The starting design is a 93-residue helical minibinder that lays its first two helices against a pyrin domain-containing protein from Echeneis naucrates.

Target: MAAPKEILLQKLQDLGKEEFETFKWYLQNQEDFQRIPKSQLENADRLITVDLMVRTYSRKFIEVAKVDLVKMNRNDLVEDLPDFSTQIREQTRNNHQTRRHL

Starting design: SALERAVEEFERQEDELARLSRELGFEDDPEGIEFVDANHAGYQNIDAAIEIAAALEELDEEEAERLIRRHLRRANRSLRRLRRILRRVRRRR

This is the structural model for those sequences.
């Protein structure tokens, strides 16, 4: 499975340049989640932006991305974004199933 | 389980502290970076504890439990650091 960071990066790379600037604007100007300062984002590329989101939002970074993409009317990009909690549970389940055969 | 309860309690306290931080609005201050870093460190320790618990059958059980407790203690220290940052910001106001 691709890591959630890598999947989000792919979705941000699917955004056009103007759309990506709008996504960063929401990170600076949202009420329900911590705002990322403009000074950190104004020169951030898509990779740096994902790293900032992980650092700022921890487990919620996918949730924040989903909210912002919905506001941008890009629900098509939301459909493939994982639930971070589901990814952790799947990893735990696979370890158990593998050992059961031994 | 004890780990599940500890994780839920950490998330509950972190959510409250994060809400308070947004109300104070100090993201552009040096304390804003300090808060984000401490919060992230707390979650890194929570994630480490979960990872160790997921691998219990590959590890010595007592050693794994000791490591989990250590990570949970570090996560709680991060919550205390978040509270200290909030107190400092409030005093300036």
């Amino acid at each position: 499975m691709a890591a959630p960071k890598e999947i989000l990066l792919q979705k941000l790379q699917d955004l056009g340049k103007e759309e990506f600037e709008t996504f960063k604007w929401y990170l600076q100007n949202q009420e329900d989640f911590q705002r990322i300062p403009k000074s950190q984002l104004e020169n951030a590329d898509r990779l740096i932006t994902v790293d900032l989101m992980v650092r700022t939002y921890s487990r919620k970074f996918i949730e924040v991305a989903k909210v912002d993409l919905v506001k941008m009317n890009r629900n098509d990009l939301v459909e493939d974004l994982p639930d971070f909690s589901t990814q952790i549970r799947e990893q735990t389940r696979n370890n158990h199933q593998t050992r059961r055969h031994l | 389980s004890a780990l599940e309860r500890a994780v839920e309690e950490f998330e509950r306290q972190e959510d409250e502290l994060a809400r308070l931080s947004r109300e104070l609005g100090f993201e552009d201050d040096p304390e804003g970076i300090e808060f984000v870093d401490a919060n992230h460190a707390g979650y890194q320790n929570i994630d480490a504890a979960i990872e160790i618990a997921a691998a219990l059958e590959e590890l010595d059980e007592e050693e794994a439990e000791r490591l989990i407790r250590r990570h949970l203690r570090r996560a709680n220290r991060s919550l205390r650091r978040l509270r200290r940052i909030l107190r400092r910001v409030r005093r300036r106001r």

The binder's acidic side chains form salt bridges with basic ones on the target: Glu11 and Asp47 with Arg59, Asp15 with Lys60, Glu27 with Arg35, and Asp37 with Arg55. Binder Ser21 and Arg22 meet the target loop around Gln34, while binder Val36, His40 and Tyr43 lie along target residues 54 to 59. All structures and effects on binding here are computed, not measured, and may be mistaken.

## Position 27

What does Glu27→Leu do in the loop after helix 1? It is predicted to be harmful. Glutamate rests against target Arg35 and pairs with its charge. Leucine cannot be placed reliably, but it has no charge to offer, which probably explains the loss.

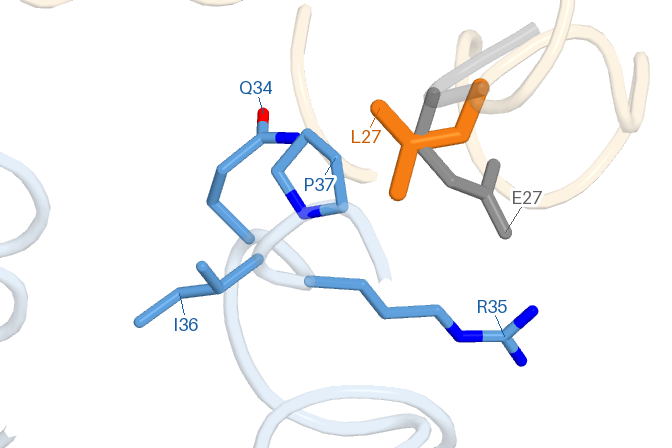
Glu27→Leu near target Arg35 and Pro37, with the old side chain gray, the new one orange and target residues blue. In every panel, a dashed line is a polar contact in that particular model; the discussion ignores those that don't recur across predictions.

## Position 57

How does Glu57→Ile fare on helix 2? This mutant scores below the starting design. A glancing contact with target Arg99 gives way to an equally faint one with Leu102, too little to explain the drop.

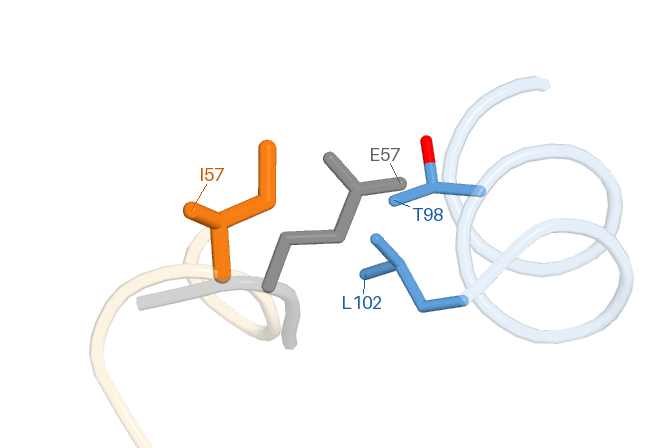
Glu57→Ile near target Thr98 and Leu102, with the old binder laid onto the new pose.

## Position 32

What happens when Gly32→Tyr adds a ring to helix 2? The swap is expected to help, and this mutant becomes the working design. Glycine has no lasting contact, whereas tyrosine lies against target Pro37 and hydrogen-bonds to Gln34 and the Arg35 backbone. A broad ring with a polar tip seems to suit this loop. The binder also shifts, and its His40 gains a hydrogen bond to target Ser58.

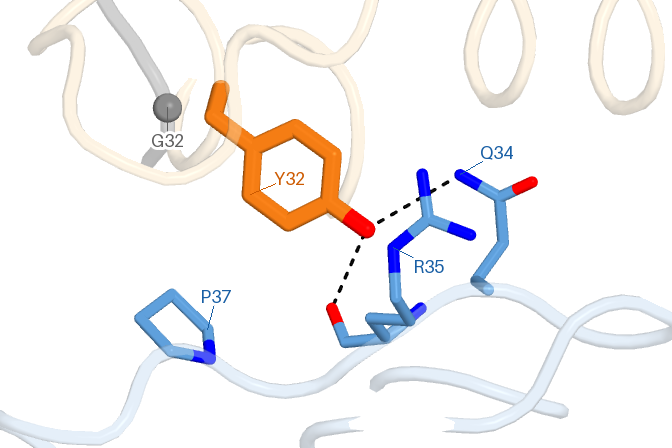
Gly32→Tyr with target Gln34, Arg35 and Pro37.

## Position 53

And Ala53→Arg, farther along helix 2? By the model, this mutant is much less likely to bind. Alanine grazes target Asn95 and Arg99. The new arginine's placement is uncertain, so crowding or repulsion from target Arg99 is only a possible cause.

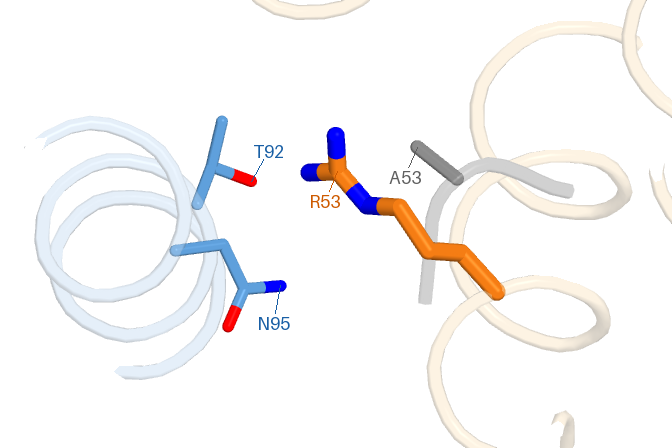
Ala53→Arg with target Thr92 and Asn95.

## Position 37

Does the extra carbon of Asp37→Glu matter? It is expected to hurt. Both acids reach from helix 2 to form a salt bridge with target Arg55, so the contacts leave the difference unexplained. The shorter, less flexible aspartate may hold the pair in better geometry.

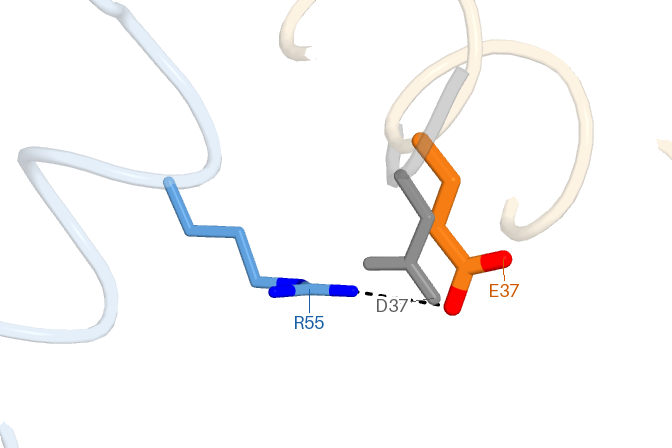
Asp37→Glu with target Arg55.

## Position 58

What comes of removing a helix 2 charge with Glu58→Gln? The swap is predicted to be harmless, but is not kept. Neither side chain holds a contact with the target.

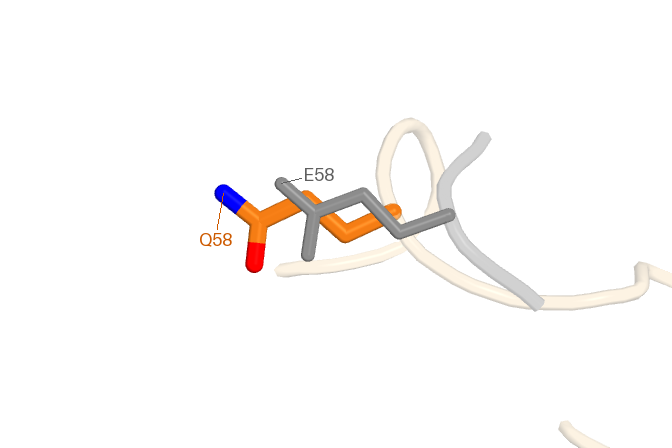
Glu58→Gln, with no target residue near enough to draw.

## Position 36

How does the interface respond to Val36→Asp? The mutant scores far below the working design. Valine, on helix 2, sits against target Arg55 and Thr56. Aspartate forms a salt bridge with that arginine and a hydrogen bond to target Gln34, but the binder moves. Despite new hydrogen bonds elsewhere, binder Glu27 loses its bridge to target Arg35, and binder Arg22 and His40 lose some packing. Putting a charge in a packed spot may cost more than its new bonds repay.

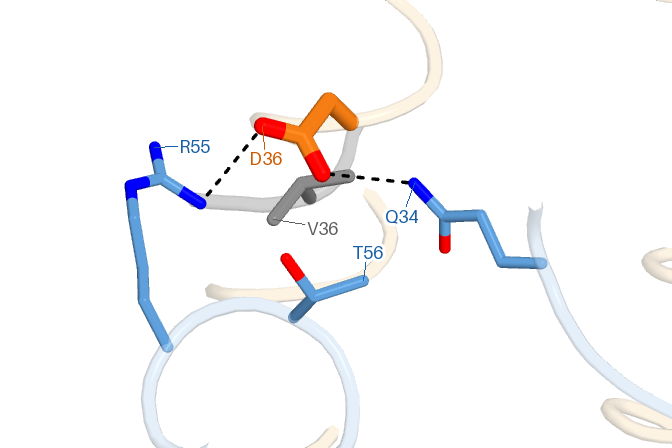
Val36→Asp with target Gln34, Arg55 and Thr56.

## Position 18

What does Ala18→Val do on helix 1? It is predicted to be helpful and is carried forward. Alanine only brushes target Gln34, while valine nestles against both Phe33 and Gln34, plausibly filling spare room with nonpolar surface. Binder Arg22 moves off those residues and onto target Arg35, despite their like charges.

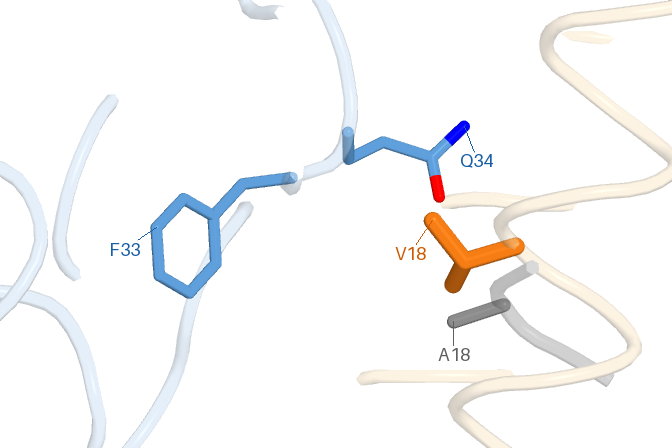
Ala18→Val with target Phe33 and Gln34.

## Position 58 again

Does Glu58→Gln behave differently with Val18 in place? It again scores about level with the working design and is left out. The position still makes no stable contact. Binder Glu4 loses a salt bridge to target Arg93, and the binder's Ala54 backbone a hydrogen bond to target Asn95, at no evident cost.

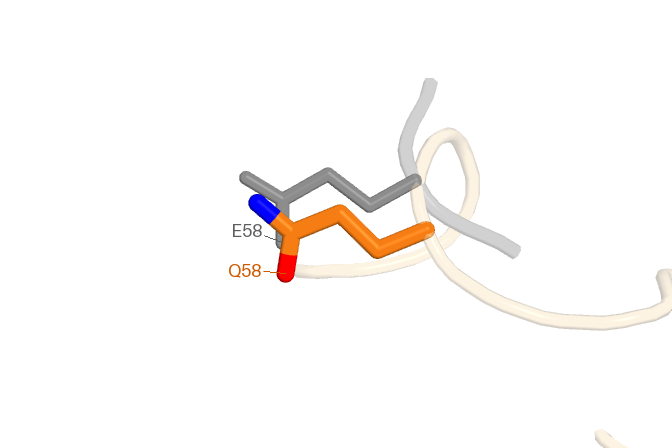
Glu58→Gln, with no target residue within drawing range.

## Position 33

What follows when Ile33→Asp puts an acid on helix 2? The mutant is more likely to bind, by the model, and becomes the working design. Isoleucine hardly reaches target Gln40 and Arg55. Aspartate hydrogen-bonds to the first and forms a salt bridge with the second, apparently a better match for these polar neighbours.

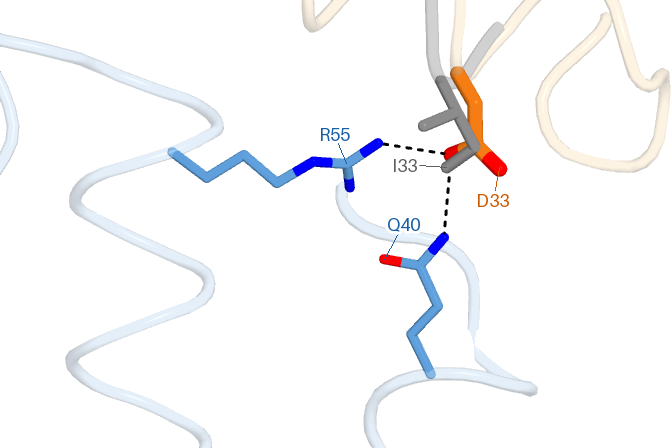
Ile33→Asp with target Gln40 and Arg55.

## Positions 50, 58 and 93

How do Ile50→Glu + Glu58→Gln + Arg93→Gln fare together? They score above the working design, and all are kept. On helix 2, Glu50 turns a faint contact with target Arg59 into a salt bridge. Binder positions 58 and 93 have no regular target partner before or after. The bridge is the likeliest cause, though no mutant tests it alone.

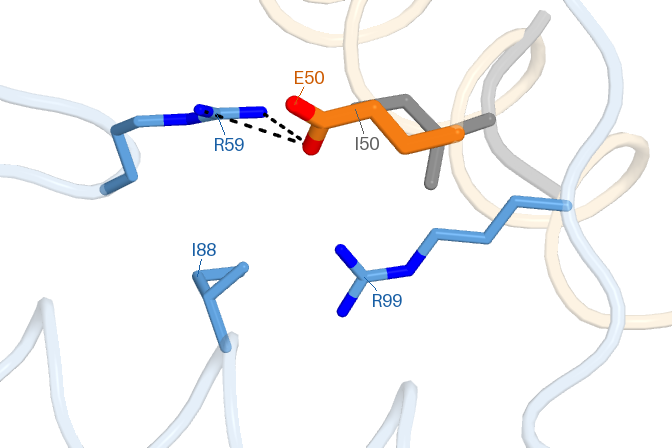
Ile50→Glu with target Arg59, Ile88 and Arg99.

## Position 61

Does Glu61→Ala on helix 3 make a difference? Little change is expected, and glutamate stays. Neither residue engages the target, and renewed packing of binder His40 against target Val54 brings no clear benefit.

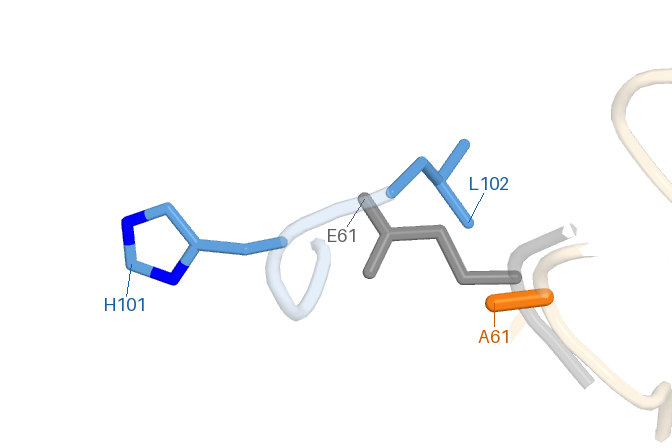
Glu61→Ala near target His101 and Leu102, with the old binder laid onto the new pose.

## Position 40

What about His40→Gln, on the contact face of helix 2? It is predicted to be harmless, though it is not adopted. Histidine leans on target Arg55 and Ser58 and hydrogen-bonds to the serine. Glutamine keeps only the Arg55 packing, suggesting that this hydrogen bond is dispensable.

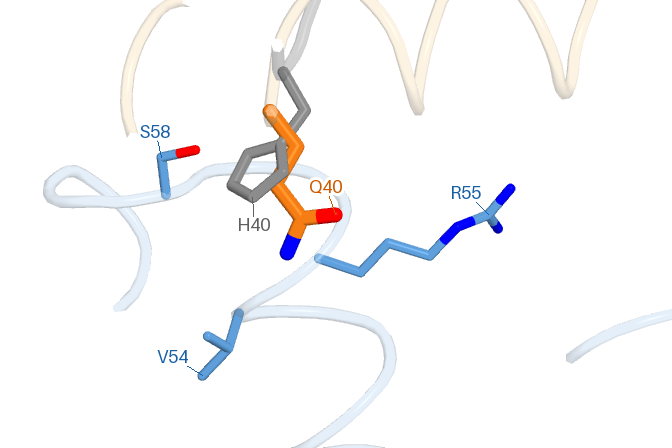
His40→Gln with target Val54, Arg55 and Ser58.

## Position 68

What is the effect of Ile68→Arg on helix 3? It is expected to hurt badly. Isoleucine rests on target Leu102, while arginine finds no lasting partner, and binder Phe35 comes away from target Gln34. Lost nonpolar contact may contribute, or the charge may disturb packing between the binder's own helices.

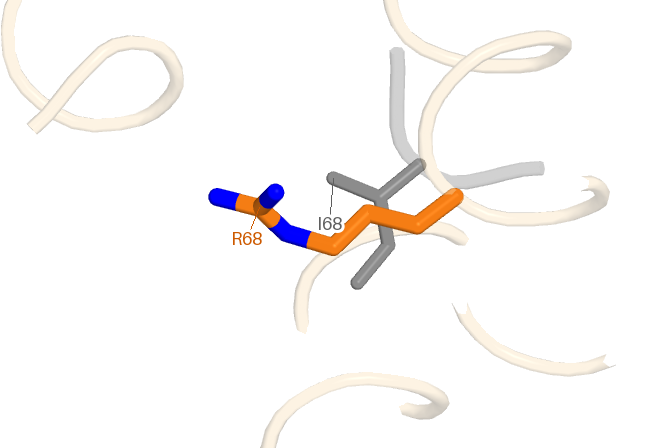
Ile68→Arg, with the old binder laid onto the new pose and no target residue near enough to draw.

## Position 11

How does neutralizing a helix 1 acid with Glu11→Gln turn out? The mutant is about as likely to bind, by the model, and Glu11 is retained. A salt bridge with target Arg59 fades to a light touch. Binder Asp47 and Glu50 also pair with that arginine and may cover the loss.

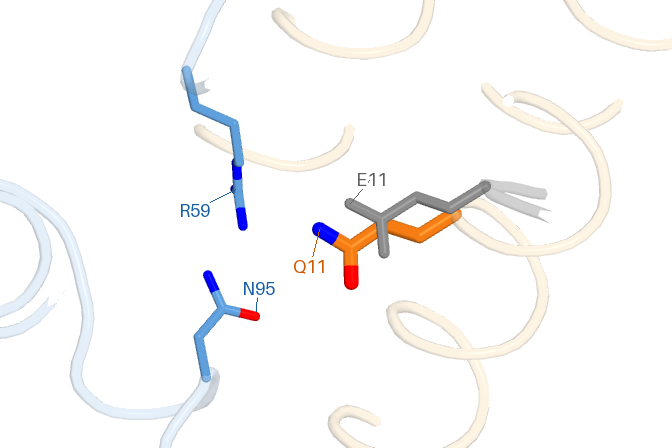
Glu11→Gln with target Arg59 and Asn95.

## Position 26

What does Phe26→Ile do in the binder's loop? It is predicted to be helpful and joins the working design. Phenylalanine has no settled target contact and isoleucine only skims target Gln34, so the benefit may be indirect. Binder Arg22 gains a hydrogen bond to the target's Phe33 backbone, and binder His40 settles against target Val54. Binder Val36 leaves target Arg55 and Thr56 for Gln34.

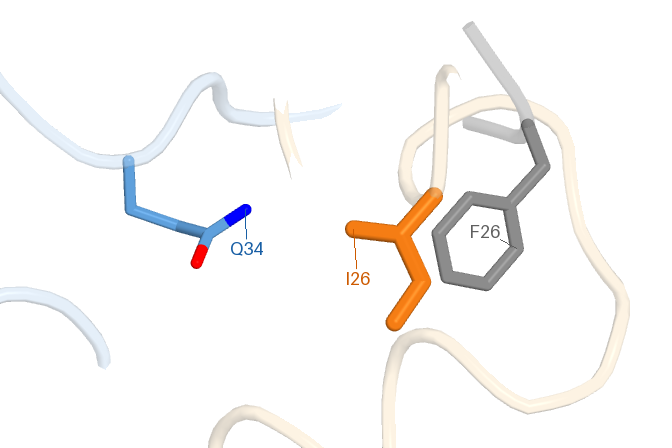
Phe26→Ile with target Gln34.

## Position 33 again

What happens when Asp33→Gln exchanges the acid for an amide? The mutant scores far below the working design. Glutamine keeps the hydrogen bond to target Gln40 but loses the packing and salt bridge with Arg55. The pose changes, breaking links from binder Glu11, Asp15 and Ser21 to target Arg59, Lys60 and Gln34, respectively. Since aspartate also outscores isoleucine here, negative charge probably matters.

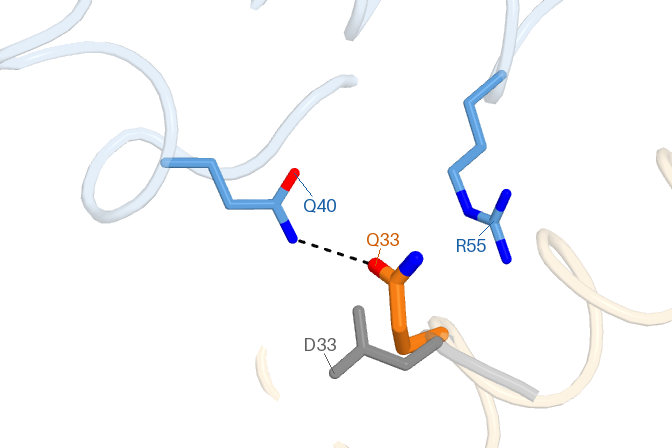
Asp33→Gln with target Gln40 and Arg55.

## Position 40 again

How does His40→Val compare? It is predicted to be very harmful and is not kept. Valine touches target Arg55 and Thr56 but gives up histidine's contacts with target Val54 and Ser58. Glutamine lacks those too and is tolerated in an earlier working design, so the cause may instead be valine's short, branched, nonpolar side chain, which also suits helices less well.

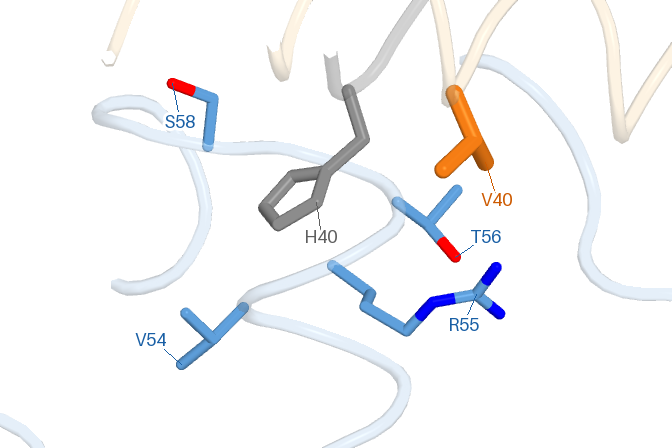
His40→Val with target Val54, Arg55, Thr56 and Ser58.

## What the target wants

The best design carries Ala18→Val + Phe26→Ile + Gly32→Tyr + Ile33→Asp + Ile50→Glu + Glu58→Gln + Arg93→Gln. It scores far above the start, with a confidently predicted interface.

Final design: SALERAVEEFERQEDELVRLSRELGIEDDPEYDEFVDANHAGYQNIDAAEEIAAALEQLDEEEAERLIRRHLRRANRSLRRLRRILRRVRRRQ

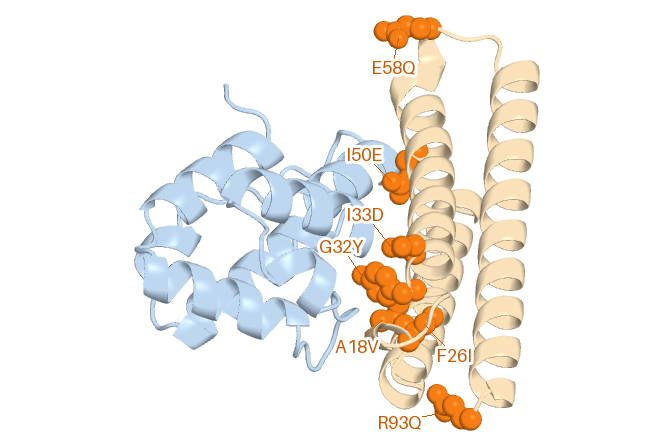
The final complex, with the target pale blue, the binder pale orange and side chains that differ from the start as orange spheres.

The predictions favor acids facing the target's basic residues: binder Asp33 and Asp37 at target Arg55, Glu27 at target Arg35, and probably Glu50 at target Arg59, where Glu11's charge appears expendable. Binder Asp15 and Asp47 also form salt bridges, but are untested.

Along the target loop from Phe33 to Pro37, they favor added packing from binder Val18 and Tyr32, with Ile26 nearby. Binder position 36 does better with nonpolar valine than with aspartate, and position 40 with a longer polar side chain, histidine or glutamine.

The swaps to avoid, by the model, are those that remove the charge at binder position 27 or 33, lengthen Asp37, or introduce aspartate at 36, valine at 40, isoleucine at 57, or arginine at 53 or 68.